# A minibinder for a Chloroflexota Roadblock/LAMTOR2 domain protein

Target, a Roadblock/LAMTOR2 domain-containing protein from Chloroflexota (possibly one domain of it): MNMENGHNNMLSDEQRALVTRCLWSLQEADLSIEGLILTHVRGVAMTSTMHHNASTQRLTAVAVAMFLLGEHTSEAWGNGESLEVHVRVQLDPKKPDTMAMRYVSMRPVGPWAILLAVHSGDKLSINLEADLNTAAAYLEAILDNQPPPPLIWQSI

Starting binder, 91 residues: KRRKWKFPEDESDNEEVRKARKEQLKRLQKLLKAYRKLVFHIKDNDISDEENKEEAEKLLKRFLKAFDRYLKAVHRRFKAELKAEEENRRR

Modelled complex:
């Protein structure tokens, strides 16, 4: 039986190491990425590249809620299933500027978790989207105790 | 057929953390139920009809209240986790 253990009661020590390396490897590969959070669907972060504080915890919980609301919306609209939820953020509404824009994306990682990404800019580039999907697949394998695919980043 | 989320039981050794995480999950589930009622009402009914519009407004108010309660539970859960971390450092 694979149980999430007591360090956050979400990941084993080995799983945490692998997940943490994946998130930091991606963040280091793409300078636009400001933060990555792998969060349990109950709204509790499993691991993160962001600061451990109230603001990050609120972001995590809101992101989980928004993703799950999107699932219910998708079900109502066409019996569908949400694949991703995206939020474009203006950090300073008084000074609209691409450098003050953030893009927050959420995507599922198996039936357990959601990968939350915060990056600068006003859009999700093709390379970043591919890299986030690669990360999600890797993380899903780790959480399912399966051999993960290779981490090959398209972002430079 | 549809993705079934797995909400595993919390395994924290700290009782206050376990209770706070359980309460946060409960509030999340209530939030989702309130939203589902709202979105399916809007989908299934002609909301230009006054009676249906009044029901939609009631459901929206309930959803917003449930969201607020969820965020408050998140705050309490984080506080419980910080306290538990401090207690563990002292042992």
């Amino acid at each position: 039986m694979n149980m999430e253990n007591g360090h956050n009661n979400m990941l084993s020590d080995e799983q945490r190491a692998l997940v943490t390396r994946c998130l930091w490897s991606l963040q280091e590969a793409d300078l636009s990425i400001e933060g990555l959070i792998l969060t349990h669907v109950r709204g509790v972060a499993m691991t993160s590249t962001m600061h451990h504080n109230a603001s990050t915890q609120r972001l995590t919980a809101v992101a989980v809620a928004m993703f799950l609301l999107g699932e219910h919306t998708s079900e109502a609209w066409g019996n569908g299933e949400s694949l991703e939820v995206h939020v474009r953020v203006q950090l300073d509404p008084k000074k609209p500027d691409t450098m003050a824009m953030r893009y927050v994306s959420m995507r599922p990682v198996g039936p357990w978790a959601i990968l939350l990404a915060v990056h600068s800019g006003d859009k999700l580039s093709i390379n970043l989207e591919a890299d986030l999907n690669t990360a999600a697949a890797y993380l899903e394998a780790i959480l399912d105790n399966q051999p993960p695919p290779p981490l090959i980043w398209q972002s430079i | 057929k549809r993705r079934k989320w797995k909400f595993p039981e919390d395994e924290s050794d700290n009782e206050e953390v376990r209770k706070a995480r359980k309460e946060q999950l409960k509030r999340l589930q209530k939030l989702l139920k309130a939203y589902r009622k709202l979105v399916f009402h809007i989908k299934d009914n002609d909301i230009s009809d006054e009676e249906n519009k009044e029901e939609a407004e009631k459901l929206l108010k309930r959803f917003l209240k449930a969201f607020d309660r969820y965020l408050k539970a998140v705050h309490r859960r984080f506080k419980a986790e910080l306290k538990a971390e401090e207690e563990n450092r002292r042992r």

The binder's two helices lie across a helical stretch of the target, from A54 to A76. Its N-terminal loop runs past the target's V41, R42 and P111. All structures and binding outcomes here are computed predictions, and none comes from an assay. Each step modifies the running best and is compared with it.

## The N-terminus and the helical face

Step 1, R2Q+E9K, ranks about the same and is not kept. Binder R2 lies against target E75 and hydrogen-bonds to N79 and G80. Glutamine gives these up, but binder K1 picks up a backbone bond to target N79, which may compensate. Binder position 9 loses only a faint touch on target R42.

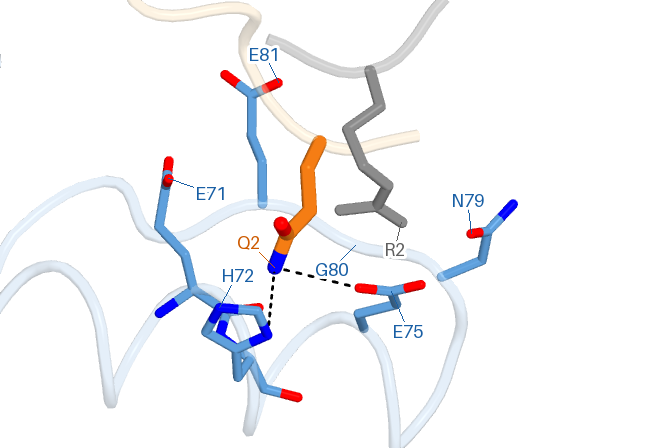
R2Q near target E75, N79 and G80, with the old side chain gray, the new one orange and target residues blue. Dashes in these pictures mark polar contacts in a single prediction; a bond that most other predictions lack is treated as absent in the text.

Step 2, D13L+F67W, ranks better and becomes the running best. Binder F67 only grazes target A65 and L69, whereas tryptophan packs against both and reaches V62. Binder Y70 also settles onto target A65. Position 13 has no lasting contact either way, so the larger ring covering a nonpolar patch is the likelier cause, though it is not tested alone.

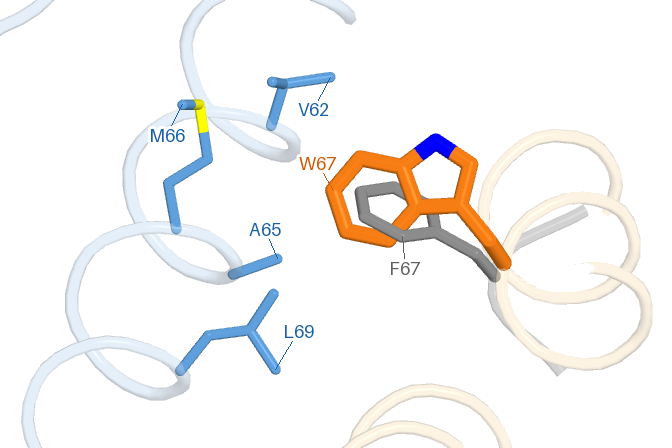
F67W with target V62, A65, M66 and L69.

With L25M+A84R in step 3, the modelled interaction gets weaker, and the pair is dropped. Methionine rests on target R42 just as leucine does. In helix 2, arginine loses the contact that A84 makes with target E4. That small loss may matter, but the contacts offer no clear explanation.

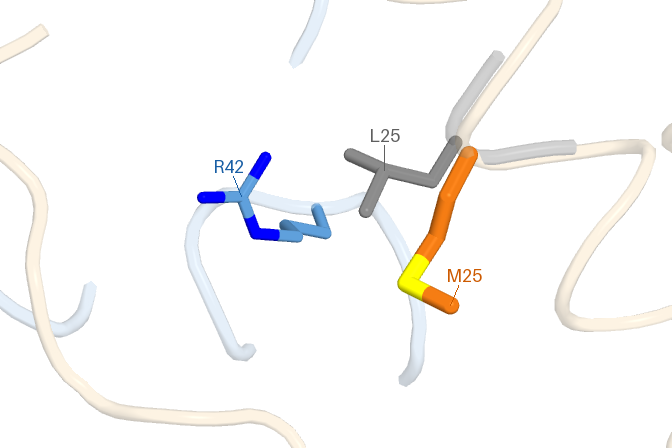
L25M beside target R42.

Step 4, F63W+L82S, leaves the ranking level and is set aside. Binder F63 packs against target L69, while the bulkier tryptophan only brushes it. Neither residue at binder position 82 holds a contact. Enlarging a ring does not necessarily add packing.

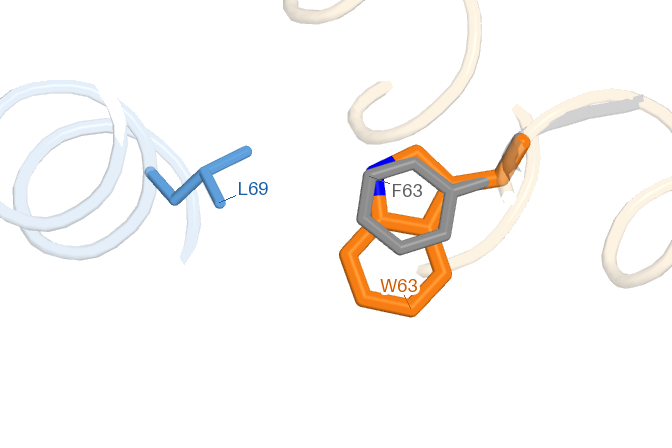
F63W beside target L69.

L32F+V39E, step 5, ranks far worse and is discarded. Binder L32 sits on target L68 and H72, and phenylalanine trades H72 for L69. Binder L28 loses its packing on target R42 and L68, and binder R36 its salt bridge to target E75. The ring may be disturbing the fit of helix 1. E39 makes little contact, but puts a charge near nonpolar target A76, so either change could be responsible.

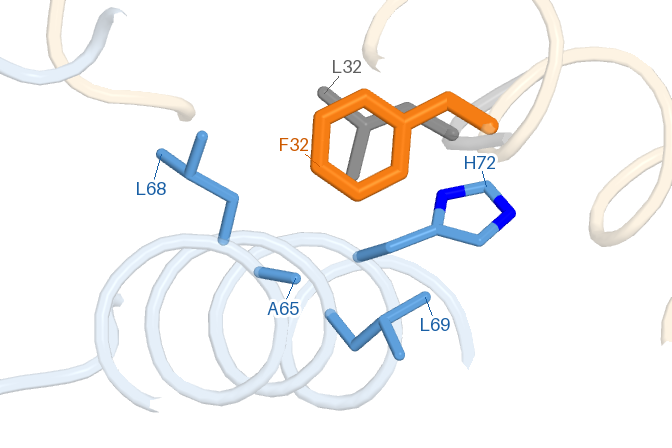
L32F among target A65, L68, L69 and H72.

## The loop and the ends of the helices

In step 6, E11P+F78I makes the modelled interaction stronger, and both changes are carried forward. Binder F78 covers target H52, N53, A54 and Q57. The smaller isoleucine keeps A54 and Q57 and adds R58, while binder E85 now meets target H52. Proline swaps a hydrogen bond to target N9 for packing on H7 and may stiffen the loop. The gain could come from either site.

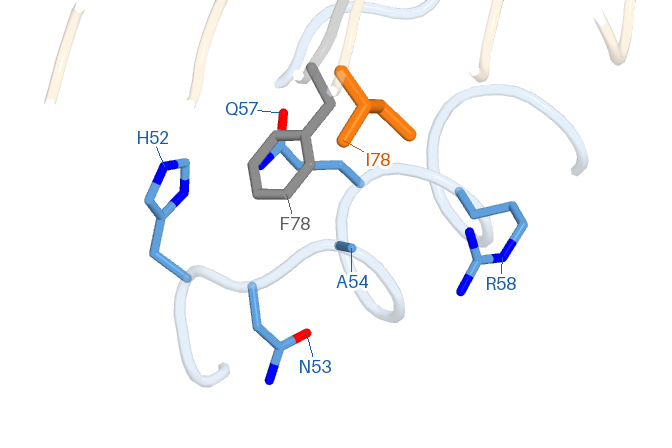
F78I with target H52, N53, A54, Q57 and R58.

Step 7, D10V+H75D, ranks no differently, so the running best stays. Valine packs on target H40 and R42, where aspartate only skims N8. Binder D75 forms a new salt bridge with target R58. These plausible contacts bring no net gain, perhaps because exposed ion pairs compete with water.

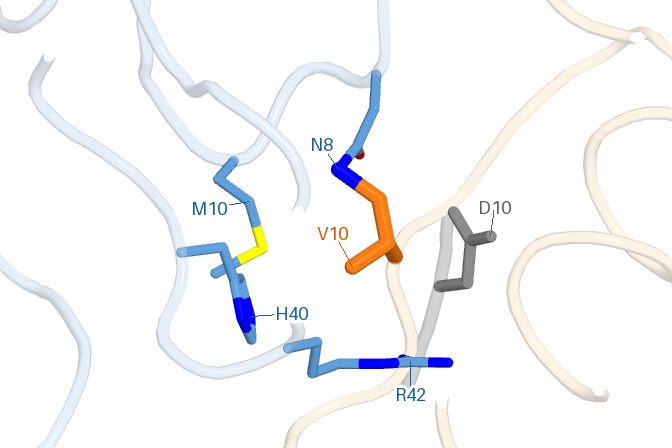
D10V near target N8, M10, H40 and R42.

The ranking holds steady in step 8, R36S+F40Y, which is not adopted. Serine gives up the salt bridge to target E75 but hydrogen-bonds to H72. Tyrosine stays on target A76 and leaves E75. Close contact from these positions to target E75 therefore looks dispensable.

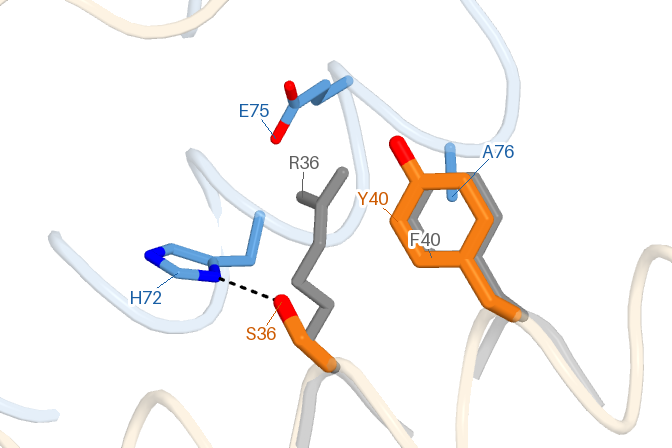
R36S and F40Y with target H72, E75 and A76.

Step 9, W5F+K6Q+L28K, ranks far worse and is rejected. The variant cannot be placed reliably, so only the old contacts are informative. Binder W5 spreads over a target patch including V41, F67, L68 and P111, and hydrogen-bonds to E71, which a phenylalanine side chain cannot do. Binder K6 pairs with the backbone of target P111. Binder L28 packs on target R42, A65 and L68, an unpromising place for a positive charge. The three effects cannot be separated.

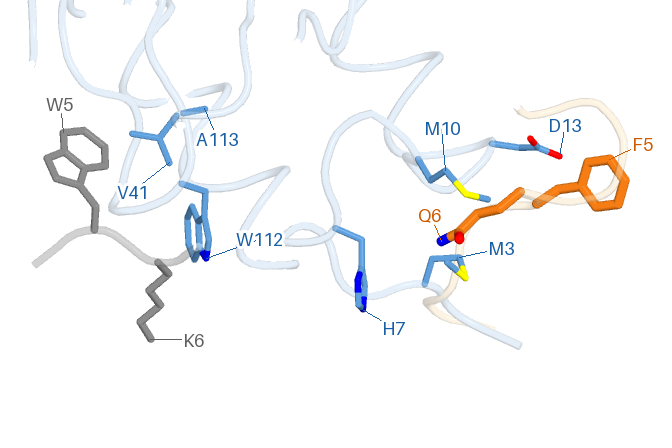
W5F and K6Q laid onto the earlier design's pose, with target residues including M3, V41 and W112.

For step 10, L71I+E85M, the modelled interaction is essentially unchanged, and neither change is kept. Both residues at binder position 71 make only glancing contact with target V62. Methionine still packs on target H52 without glutamate's hydrogen bond, suggesting that the bond adds little.

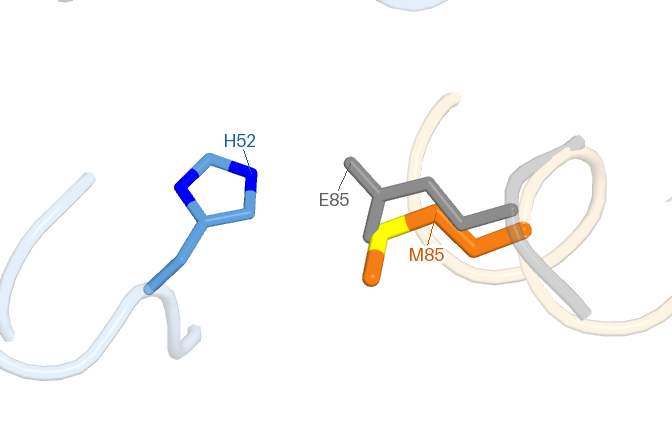
E85M beside target H52.

Step 11, K6Y+P11W, ranks on a par with the running best and is passed over. Tyrosine preserves both the backbone pairing with target P111 and the packing on P111 and W112, so these contacts do not need lysine. Tryptophan moves the contact of binder position 11 from target H7 to M3.

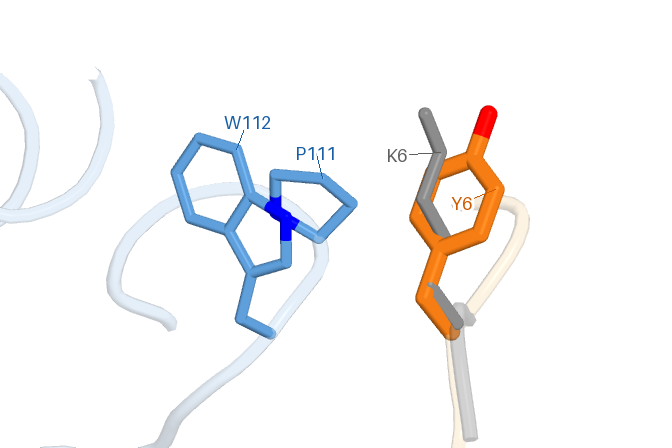
K6Y with target P111 and W112.

K6E+P8Y+E81D ranks better in step 12 and takes over as the running best. Binder P8 touches target H40 and bonds through its backbone to R42. Tyrosine keeps that bond, packs among target N9, M10, L11, M46 and L143, and hydrogen-bonds to Q15 and the backbones of N9 and L143. A large ring with a polar tip suits this mixed surface and probably drives the gain, although no variant isolates it.

The loop also rearranges. E6 leaves target P111 and W112, where binder K4 now sits, and binder R3 gains a salt bridge to target E71. Binder position 81 remains at the margin, near target Q57.

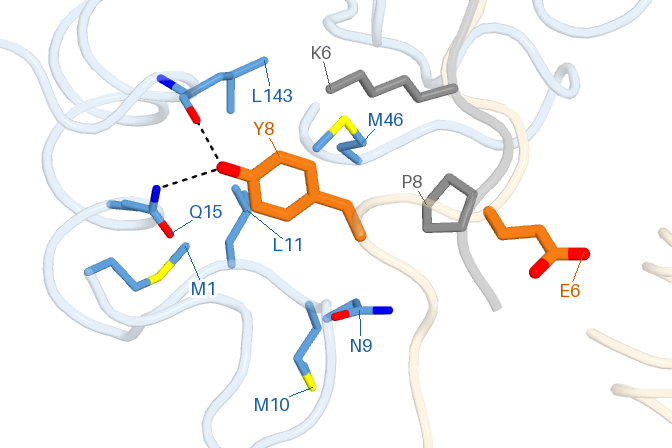
P8Y and K6E, with the old binder laid onto the new pose and target residues including M10, L11, Q15, M46 and L143.

## Contacts around target A61 and R42

Step 13, D10V+Y70F+N88A, weakens the modelled interaction and is not retained. Phenylalanine still packs on target A61 and A65, but lacks the hydroxyl that bonds to the A61 backbone. Valine loses the contact of binder D10 with target M10, and position 88 stays clear of the target. The pose shifts, with binder R3 and K4 losing bonds to target G110 and H40, respectively.

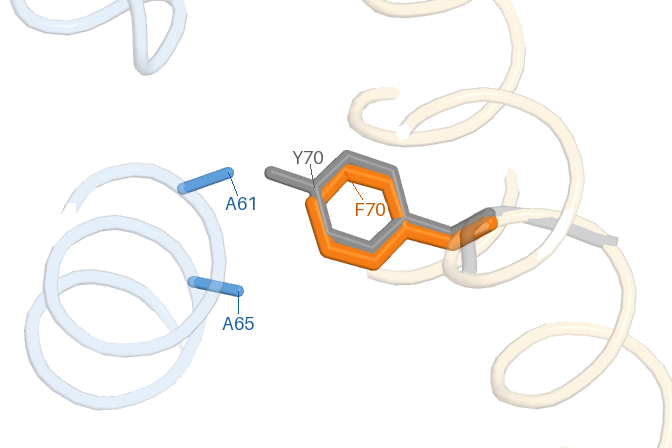
Y70F with target A61 and A65.

Step 14, Y70F+L82F, ranks about level and is left behind. The bond to target A61 disappears again, while binder F82 turns a light touch into packing on target H52, N53, A54 and Q57. Either that packing offsets the loss, or the hydroxyl matters little and step 13 suffers from its other changes. D10V is a candidate there, since its neutral showing in step 7 precedes the loop's rearrangement.

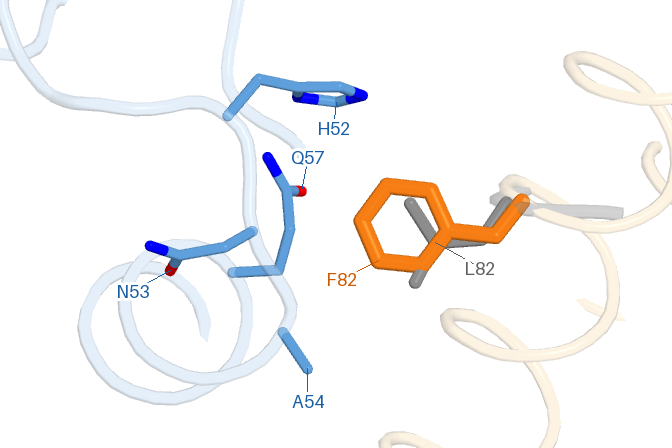
L82F with target H52, N53, A54 and Q57.

The design ranks worse with P11L+Q24T in step 15, so the running best stands. Leucine loses proline's packing on target N8 and M10. Threonine appears too short to make glutamine's bond to the backbone of target R42. Backbone bonds from binder K4, W5 and F7 to target H40 or R42 also vanish, suggesting a loosened loop. Position 11 tolerates tryptophan in step 11, but in the earlier loop arrangement, so neither change can be singled out.

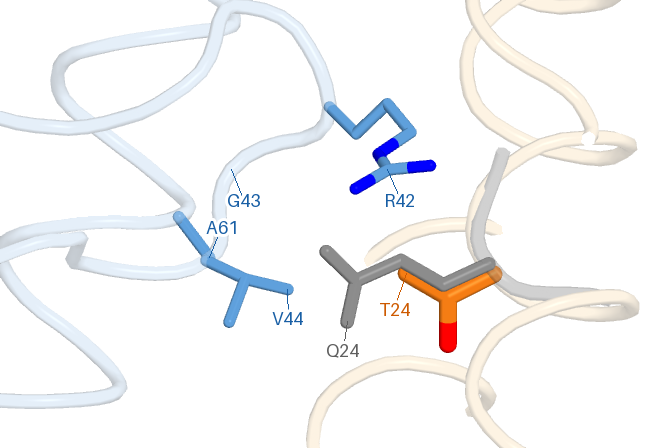
Q24T near target R42, G43, V44 and A61.

In step 16, L28R+R77K, the modelled interaction gets far weaker, and the changes are dropped. Binder R28 bonds to the backbones of target V41 and R42 but no longer packs on A65. Lysine cannot reproduce the bonds from binder R77 to target G43 and Q57. The pose moves, and binder R3 loses its hold on target V41, E71 and G110. As in step 9, a positive charge replaces L28 and is a likely culprit, though never the only change.

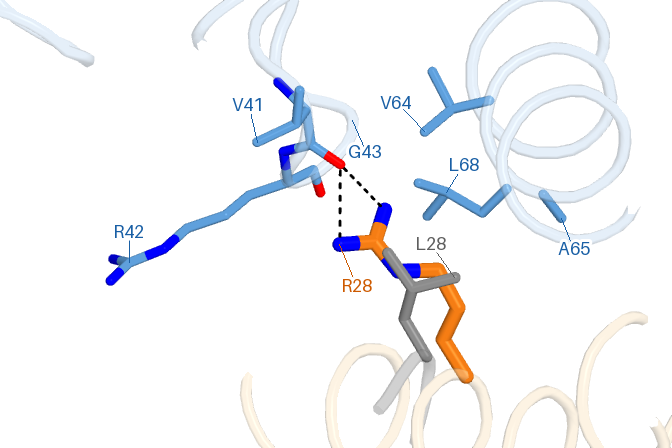
L28R among target V41, R42, G43, V64, A65 and L68.

## The resulting design

The overall best is the step 12 design, carrying K6E+P8Y+E11P+D13L+F67W+F78I+E81D. It ranks far better than the start, and its interface is predicted with confidence.

Final sequence: KRRKWEFYEDPSLNEEVRKARKEQLKRLQKLLKAYRKLVFHIKDNDISDEENKEEAEKLLKRFLKAWDRYLKAVHRRIKADLKAEEENRRR

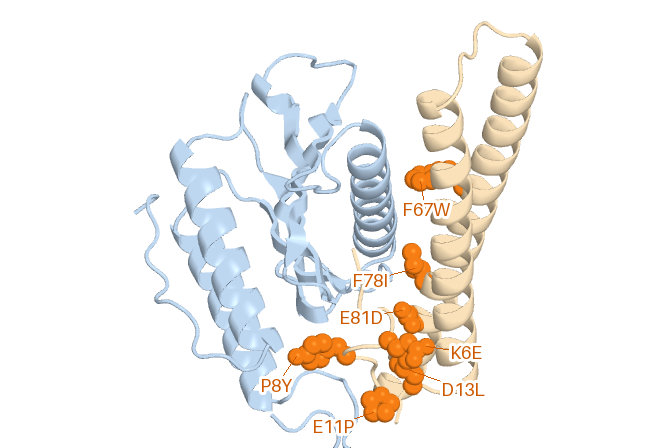
The final complex, with the target pale blue, the binder pale orange and side chains that differ from the start as orange spheres.

## What the target wants

The predictions favor nonpolar cover for target A65, L68 and L69: leucines at binder positions 28 and 32, with aromatic Y35, F63, W67 and Y70 alongside. Further along helix 2, the favored design has isoleucine at 78, against target A54, Q57 and R58.

In the loop, they favor tyrosine at binder position 8, reaching target M10, M46 and L143, with W5 on target V41 and L68 and proline at 11. Long polar side chains at binder R3, Q24 and R77 reach the backbone of target G110, R42 and G43, respectively. Binder positions 2, 36, 40, 71 and 85 appear more forgiving.

Since changes come in groups, the cautions are inferences. The predictions argue against a positive charge at binder position 28, a ring at 32 together with an acid at 39, and shorter side chains at 24 or 77. An extra contact or salt bridge does not by itself promise stronger predicted binding, especially when established packing or the loop's backbone bonds are lost.